The site on secondary thiamine-phosphate synthase enzyme from Gammaproteobacteria poses a problem of mixed chemistry. Acidic side chains lie near neutral polar groups and a loop bearing a tryptophan, and a binder must make up for the water it displaces from each. The binder here is a nanobody of 113 residues. All structures and outcomes below are computed predictions, untested by experiment.

Target sequence: MKIYQTTLAFHTSNRGTFNITDDIDDVIAESDISIGLCHVFCQHTSASLIVTENADPTVRQDIEYWMKKNVIDGDRNFHHNYEGDDDMSGHIRTILTETSHTLPISNGELNLGTWQGLFLYEHRIGRFNRQVIVTIQGE

Starting nanobody: QVQLQESGGGLVQAGGSLRLSCAASGNSRRLNLIGWYRQAPGKEREFVAAISNSGETKYADSVKGRFTISRDNAKNTVYLQMNSLKPEDTAVYYCASWFQSYWGQGTQVTVSS

The predicted pose of the binder on its target:
Amino acid sequence: MKIYQTTLAFHTSNRGTFNITDDIDDVIAESDISIGLCHVFCQHTSASLIVTENADPTVRQDIEYWMKKNVIDGDRNFHHNYEGDDDMSGHIRTILTETSHTLPISNGELNLGTWQGLFLYEHRIGRFNRQVIVTIQGE
Amino acid sequence: QVQLQESGGGLVQAGGSLRLSCAASGNSRRLNLIGWYRQAPGKEREFVAAISNSGETKYADSVKGRFTISRDNAKNTVYLQMNSLKPEDTAVYYCASWFQSYWGQGTQVTVSS
Repeated sequence: MKIYQTTLAFHTSNRGTFNITDDIDDVIAESDISIGLCHVFCQHTSASLIVTENADPTVRQDIEYWMKKNVIDGDRNFHHNYEGDDDMSGHIRTILTETSHTLPISNGELNLGTWQGLFLYEHRIGRFNRQVIVTIQGE
Repeated sequence: QVQLQESGGGLVQAGGSLRLSCAASGNSRRLNLIGWYRQAPGKEREFVAAISNSGETKYADSVKGRFTISRDNAKNTVYLQMNSLKPEDTAVYYCASWFQSYWGQGTQVTVSS
């Protein structure tokens, strides 16, 4: 049994979803592991990871609409407001989504369903650097 | 690496039909899911239809019943049959693969009233 670990850096340009499935598959190829588990961990409190539909971008547009409607930037009742209107809402959005995922590996690739993609969800407005730890364990 | 090449665009009258082709080559996993997208002048690129290597399909609501996506795995070619065309279908049509990481150059479809 092998364990392989690396950190990926992503430059996000604004609030939104960024498809990282290909980047994770490349790490799996580097690991030389053909069957096992891939754990992905987002090292931030205002960015997260989602597995959602990959073909029609209106799915992710509607997810963002729901988030914007239900997690108000700069809500007057937020005590944590010194770091911009999108900071506390970013924390809440991260809690409502996932900081990590464990994904299956088969035949040296992510074994996702046909319509599933893995996305980095940037919750802050503006440019950020985001780190994601990838840990692969298997044969 | 993935290469995609669209063909079959052109000028057609409203109510008419066109068939677009997307010839694909490259890494077989990255060709598992191929889709058609379109962009009209001044608008964002939008999803039209997608098909998997096993034949599963998905369509945008605006084209359901009028467009049919199909695939010939022996030729590595994906087709978009567009029937009952409307002026609002006017756009550059792109094929894309693997979570939209790879795009063709596009083919113009113009539907005149």

Residues are numbered sequentially along each chain, without an antibody numbering scheme. Initially, the nanobody's first binding loop, CDR1, reaches target D22, D25, D26, E109 and W115. CDR2 meets target E53, T114 and W115, CDR3 lies around target N19, T21 and N54, and the framework touches target A55 and D56. Every mutation is made in the nanobody, and each mutant is built on the running best and compared with it.

## Mutant 1: position 32

N32->R replaces a CDR1 asparagine that has no lasting contact with the target. In summary, the prediction is an improvement, and this mutant becomes the running best.

The arginine forms a salt bridge with target E109, while binder W98 loses its hydrogen bond to target D22. A longer, positive side chain probably helps by reaching a carboxylate that asparagine leaves unused.

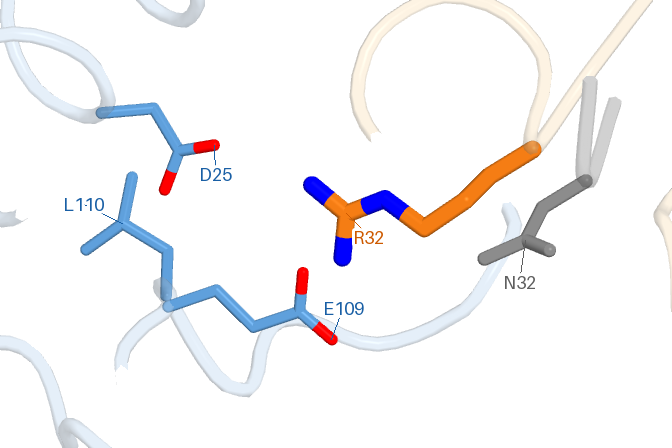
N32->R beside target D25, E109 and L110, with the old side chain gray, the new one orange and target residues blue. Each close-up shows one of several predicted models, with close polar atoms joined by dashes; the text counts only contacts that most of the models share.

## Mutant 2: positions 29, 52, 56 and 58

R29->S/S52->G/E56->D/K58->F alters two loops. Binder R29 pairs with target D25 and E109, S52 grazes target T114, and E56 hydrogen-bonds to it. Binder K58 pairs with target E53 and rests against W115.

With these mutations, the binder is predicted to grip far worse. No reliable pose emerges, so the removal of two salt-bridging side chains is only a plausible cause.

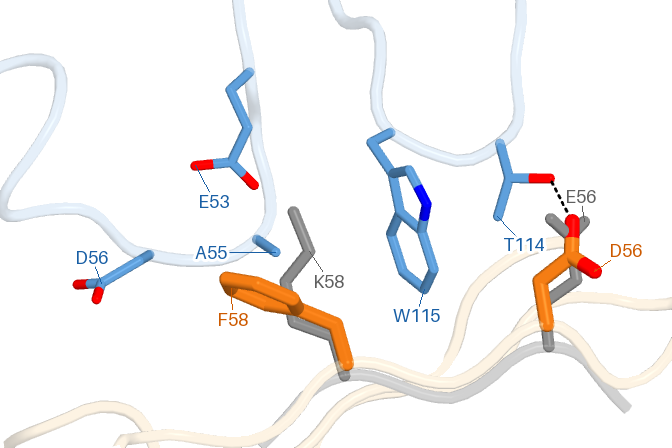
K58->F and E56->D with target E53, A55, D56, T114 and W115.

## Mutant 3: position 33

L33->F enlarges a CDR1 leucine that lies against target W115. It yields a binder expected to hold less firmly than the running best.

The phenylalanine touches both T114 and W115 of the target, and binder E56 gains contacts with that tryptophan. These additions do not explain the decline, though the rigid ring may fit less comfortably than leucine.

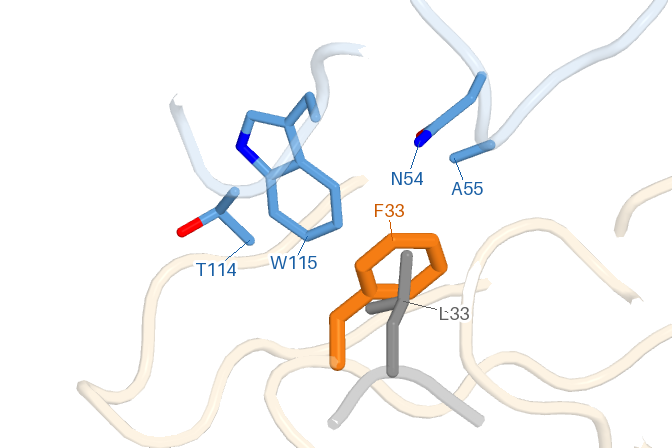
L33->F with target N54, A55, T114 and W115.

## Mutant 4: positions 30, 32, 58 and 99

R30->Y/R32->T/K58->P/F99->I spans all three loops. Binder R30 forms salt bridges with target D22 and D26, R32 with target E109, and K58 with target E53. Binder F99 covers target N19, T21, N54 and G117.

The predicted change in binding is a large decrease, and the nanobody's placement becomes uncertain. Losing three positive charges opposite an acidic surface is a likely cost, but no single mutation can be blamed.

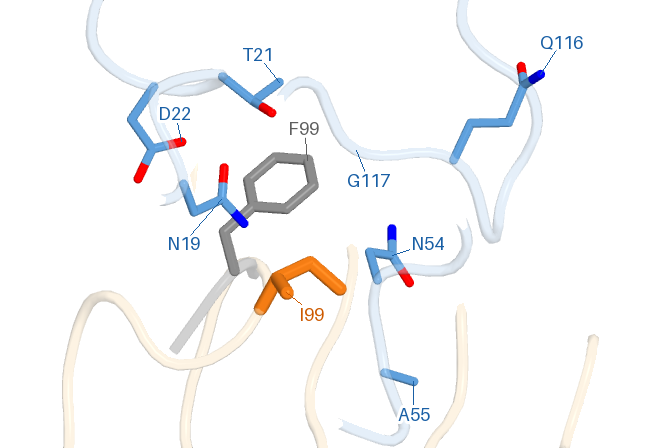
F99->I, laid onto the earlier design's pose, with target N19, T21, N54 and G117.

## Mutant 5: positions 30, 56, 98 and 100

R30->I/E56->S/W98->N/Q100->F replaces the arginine paired with target D22 and D26 and the glutamate bonded to target T114. In CDR3, W98 leans on target T21 and Q100 hydrogen-bonds to the backbone of target N54. The computed result is a large setback.

Binder N98 bonds to target D22, but I30 and F100 find no stable partner and S56 makes only glancing contact. Binder R29 also trades target E109 for D26. The lost polar contacts probably outweigh the new ones.

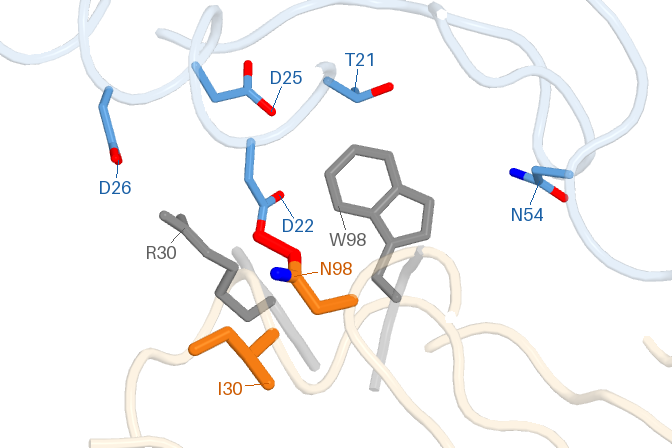
W98->N and R30->I with target T21, D22, D25, D26 and N54.

## Mutant 6: positions 32, 98, 100 and 101

R32->N/W98->S/Q100->S/S101->R changes residues that contact, respectively, target E109, T21, the N54 backbone and D22. With this set, the modelled grip is about the same, and the running best stays.

Binder N32 loses the salt bridge and S100 has no steady partner. However, binder S98 hydrogen-bonds to target D22, and R101 reaches target D23 and the N19 backbone. Gains in CDR3 may offset the loss in CDR1.

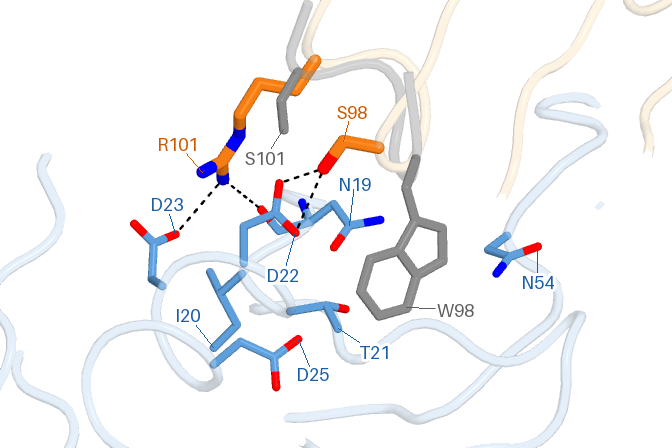
W98->S and S101->R with target N19, T21, D22 and D23.

## Mutant 7: positions 32, 50, 52 and 58

R32->K/A50->S/S52->P/K58->L falls mostly in CDR2. Binder A50 and K58 both touch target W115, S52 brushes target T114, and R32 and K58 pair with target E109 and E53, respectively.

The combination yields a binder predicted to grip far less firmly, with no dependable pose. Leucine cannot replace lysine's charge, and proline may distort the loop, but these effects are not separated.

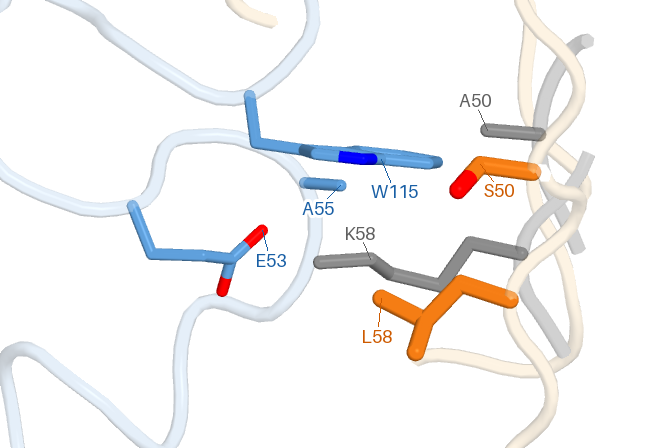
K58->L and A50->S with target E53, A55 and W115.

## Mutant 8: position 32

R32->Y puts a neutral aromatic ring in place of the arginine paired with target E109. The predicted effect on binding is a decrease.

The tyrosine only skims target T114, and binder R29 also loses its salt bridge to target E109. CDR3 gains contacts with target D22 and A55, but these apparently cannot repay the loss of both ion pairs.

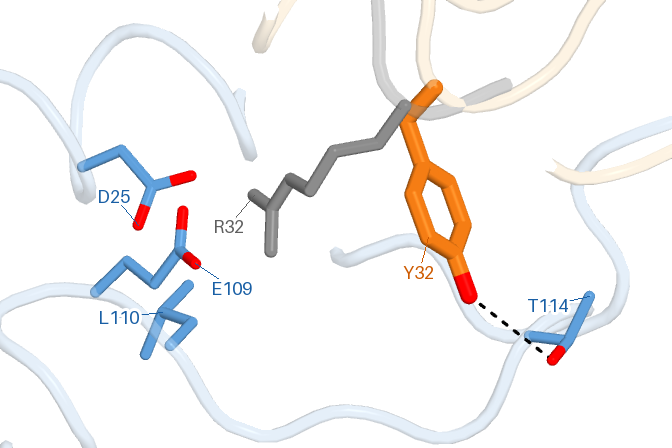
R32->Y with target D25, E109, L110 and T114.

## Mutant 9: positions 32, 58, 99 and 101

R32->P/K58->E/F99->Y/S101->V replaces the partners of target E109 and E53, the ring over target N19 and N54, and a serine bonded to target D22. Overall, the prediction is a large setback.

The complex cannot be modelled with confidence. Glutamate at binder position 58 could repel target E53. Every mutant so far that replaces K58 lacks a reliable pose, although each also carries other mutations.

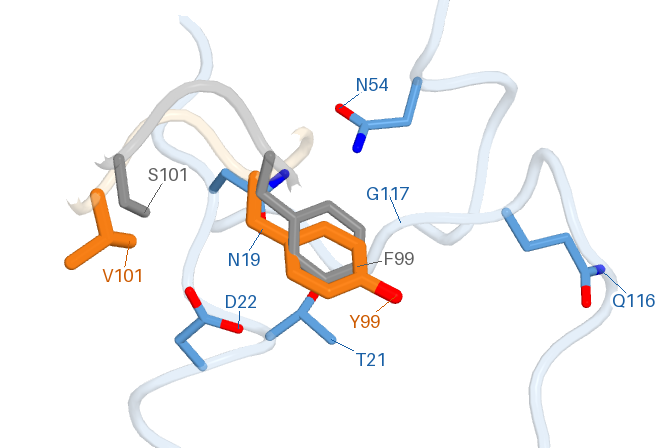
F99->Y and S101->V with target N19, T21, D22 and N54.

## Mutant 10: position 56

E56->R reverses the charge of a CDR2 residue that hydrogen-bonds to target T114 and sits against it. With E56->R, the binder is expected to grip worse.

Arginine keeps the hydrogen bond but not the packing. Its length or charge may suit this spot poorly, though so small a change in contacts leaves the cause open.

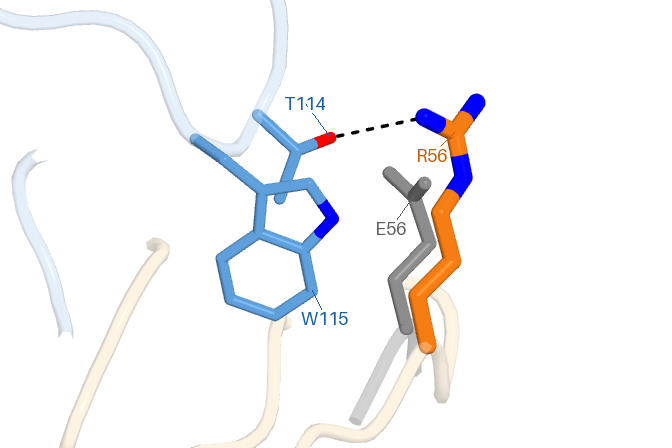
E56->R with target T114 and W115.

## Mutant 11: position 99

F99->N substitutes a small amide for the CDR3 ring that covers target N19, T21, N54 and G117. It yields a binder predicted to grip far more firmly, which becomes the running best.

The asparagine still touches target T21 and N54 and adds hydrogen bonds to target N19 and the Q116 backbone. It probably satisfies polar groups that phenylalanine can only cover. Contacts also move elsewhere: binder E56 switches its hydrogen bond from target T114 to W115, and binder R30 loses its salt bridge to target D26.

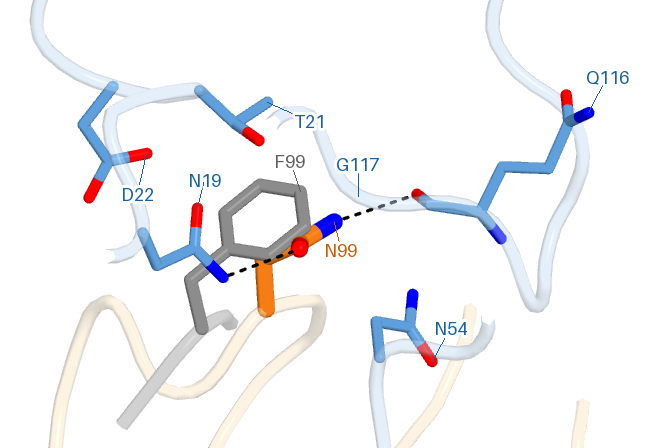
F99->N with target N19, T21, N54 and Q116.

## Mutant 12: positions 31, 56, 98 and 100

L31->T/E56->D/W98->I/Q100->S makes four side chains smaller. Binder L31 has no steady contact, and E56 bonds to target W115. Binder W98 now lies against target T21, L112 and T114, bonding to the last one's backbone, while Q100 bonds to the backbone of target N54. The computed change in binding is an increase, and all four mutations are carried forward.

The pose shifts. Binder I98 settles against target N54 and A55, with its backbone bonded to target N19. Binder S100 engages target D22 through both backbone and side chain, binder D56 bonds to target T114, and T31 remains free. Smaller residues may let CDR3 sit closer, but the credit belongs to the set.

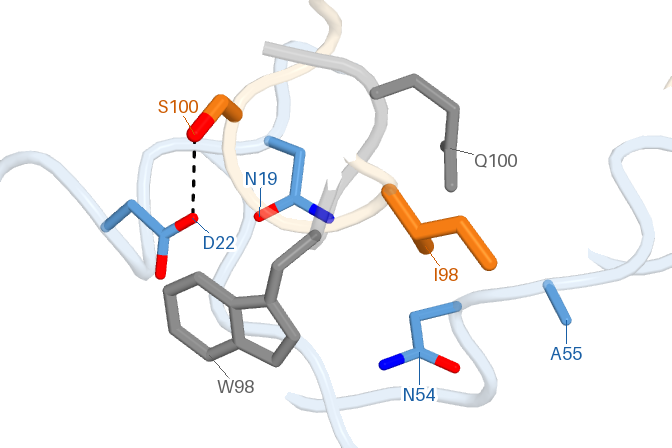
W98->I and Q100->S, with the old binder laid onto the new pose, beside target N19, D22, N54 and A55.

## Mutant 13: positions 29, 33, 56 and 57

R29->L/L33->Y/D56->G/T57->R alters CDR1 and CDR2. Binder R29 pairs with target D25 and bonds to the backbones of target D25 and G108. Binder L33 rests on target W115, which T57 grazes, and binder D56 bonds to target T114. The predicted outcome is a large setback.

Binder Y33 lies against target T114, but L29, G56 and R57 hardly reach the target. Binder S100 also loses its hydrogen bonds to target D22, suggesting a disturbance that spreads to CDR3.

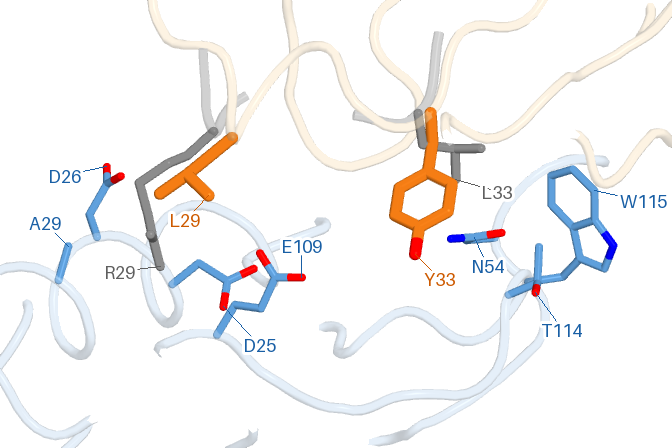
R29->L and L33->Y with target D25, E109, T114 and W115.

## Mutant 14: position 98

I98->P replaces the isoleucine that touches target N54 and A55 and bonds through its backbone to target N19. With proline here, the modelled grip is worse.

That backbone bond survives, but the packing disappears. Target D22 also loses its salt bridge with binder R32 and its bond to the backbone of binder S100. Proline probably fills the space less well and constrains the loop.

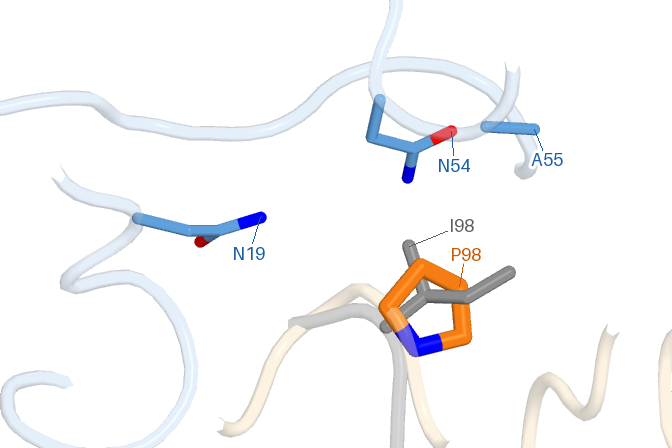
I98->P with target N19, N54 and A55.

## Mutant 15: position 100

S100->N changes the serine that holds target D22 by backbone and side chain. It yields a binder expected to grip about as firmly, so serine is retained.

Asparagine gives up the backbone bond but still touches and hydrogen-bonds to target D22. Either small hydrogen-bond donor appears adequate.

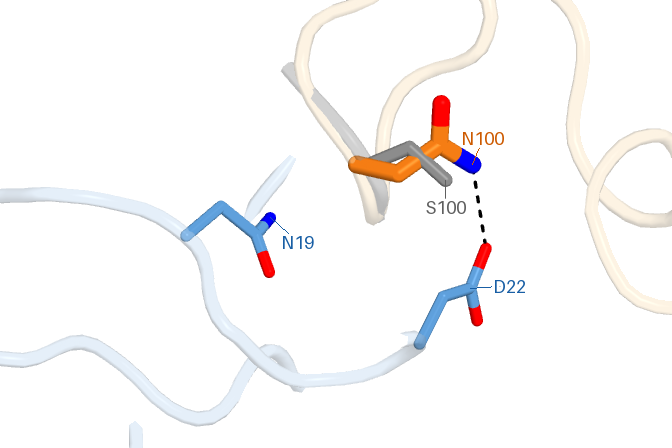
S100->N with target N19 and D22.

## Mutant 16: position 29

R29->W replaces the arginine that bonds to target D25 and G108 and leans on target A29. Predicted binding is essentially unchanged, and arginine stays.

The tryptophan spreads across target D22, D25, D26, A29 and E109 and hydrogen-bonds to D26. Binder S28 gains a bond to target E109, while R30 and R32 lose some salt bridges. Broad packing and new hydrogen bonds may compensate for the lost ion pairs.

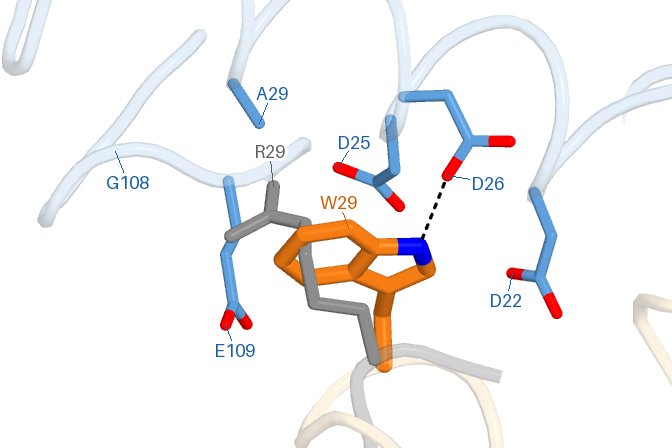
R29->W with target D22, D25, D26, A29 and E109.

## Mutant 17: positions 29, 52, 58 and 101

R29->L/S52->L/K58->R/S101->T replaces the salt-bridge partners of target D25 and E53, along with serines that brush target T114 and N19. Taken together, these are a large predicted setback.

Binder R58 preserves the contacts with target E53 and W115, and T101 remains peripheral. Binder L29 makes only faint contact, while L52 presses on target T114, which loses its bond to binder D56. The backbone bond from binder S100 to target D22 also goes. Either leucine could contribute, and R29->L appears in mutant 13 too, but neither is tested alone.

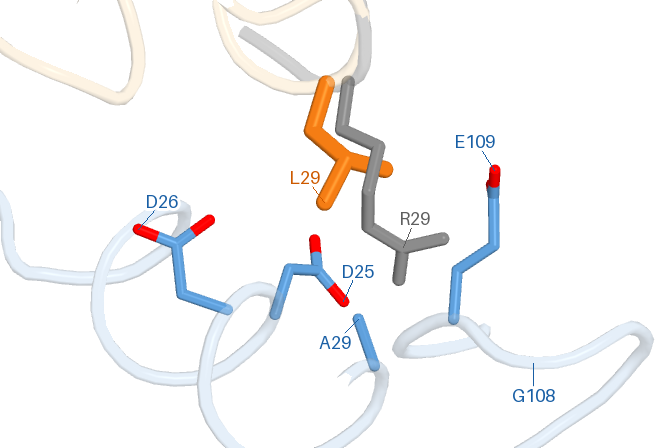
R29->L with target D25, D26, A29, G108 and E109.

## Mutant 18: position 101

S101->A removes the hydroxyl from a CDR3 serine that only grazes target N19. With alanine, the binder is predicted to grip about the same, and the mutation is not kept.

Alanine makes the same marginal contact, so the hydroxyl seems to contribute little in this pose.

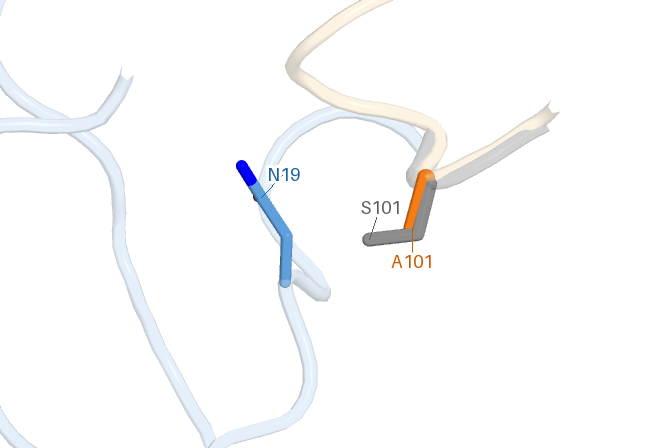
S101->A with target N19.

## What the target favors

The best design overall is mutant 12, which carries L31->T/N32->R/E56->D/W98->I/F99->N/Q100->S. It is predicted to bind far better than the starting nanobody, and its interface is modelled with confidence.

Final sequence: QVQLQESGGGLVQAGGSLRLSCAASGNSRRTRLIGWYRQAPGKEREFVAAISNSGDTKYADSVKGRFTISRDNAKNTVYLQMNSLKPEDTAVYYCASINSSYWGQGTQVTVSS

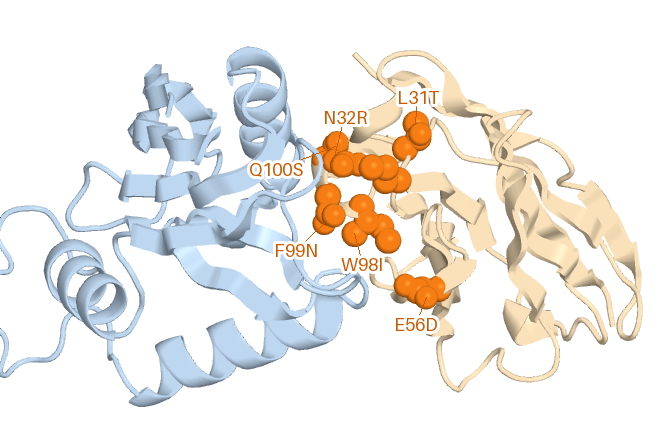
The final complex, with the target pale blue, the binder pale orange and side chains that differ from the start as orange spheres.

The predictions favor positive charge in CDR1, where binder R29, R30 and R32 face target D22, D23, D25, D26 and E109. Arginine at position 32 outperforms both asparagine and tyrosine. Position 29 also accepts tryptophan, so reach and hydrogen bonding may serve there in place of charge.

In CDR3 they favor compact residues, most clearly asparagine at 99 against target N19 and N54. Isoleucine at 98 supplies packing, serine or asparagine at 100 bonds to target D22, and position 101 tolerates alanine. Around target T114 and W115, the favored binder keeps L33, A50, an acidic residue at 56, and K58 paired with target E53. Framework Y37 and F47 add contacts at target A55, though neither is varied.

The predictions argue against aromatic rings at binder positions 32 and 33, arginine at 56 and proline at 98. Leucine at 29 and loss of the positive charge at 58 also look best avoided, although that evidence comes only from combined mutations.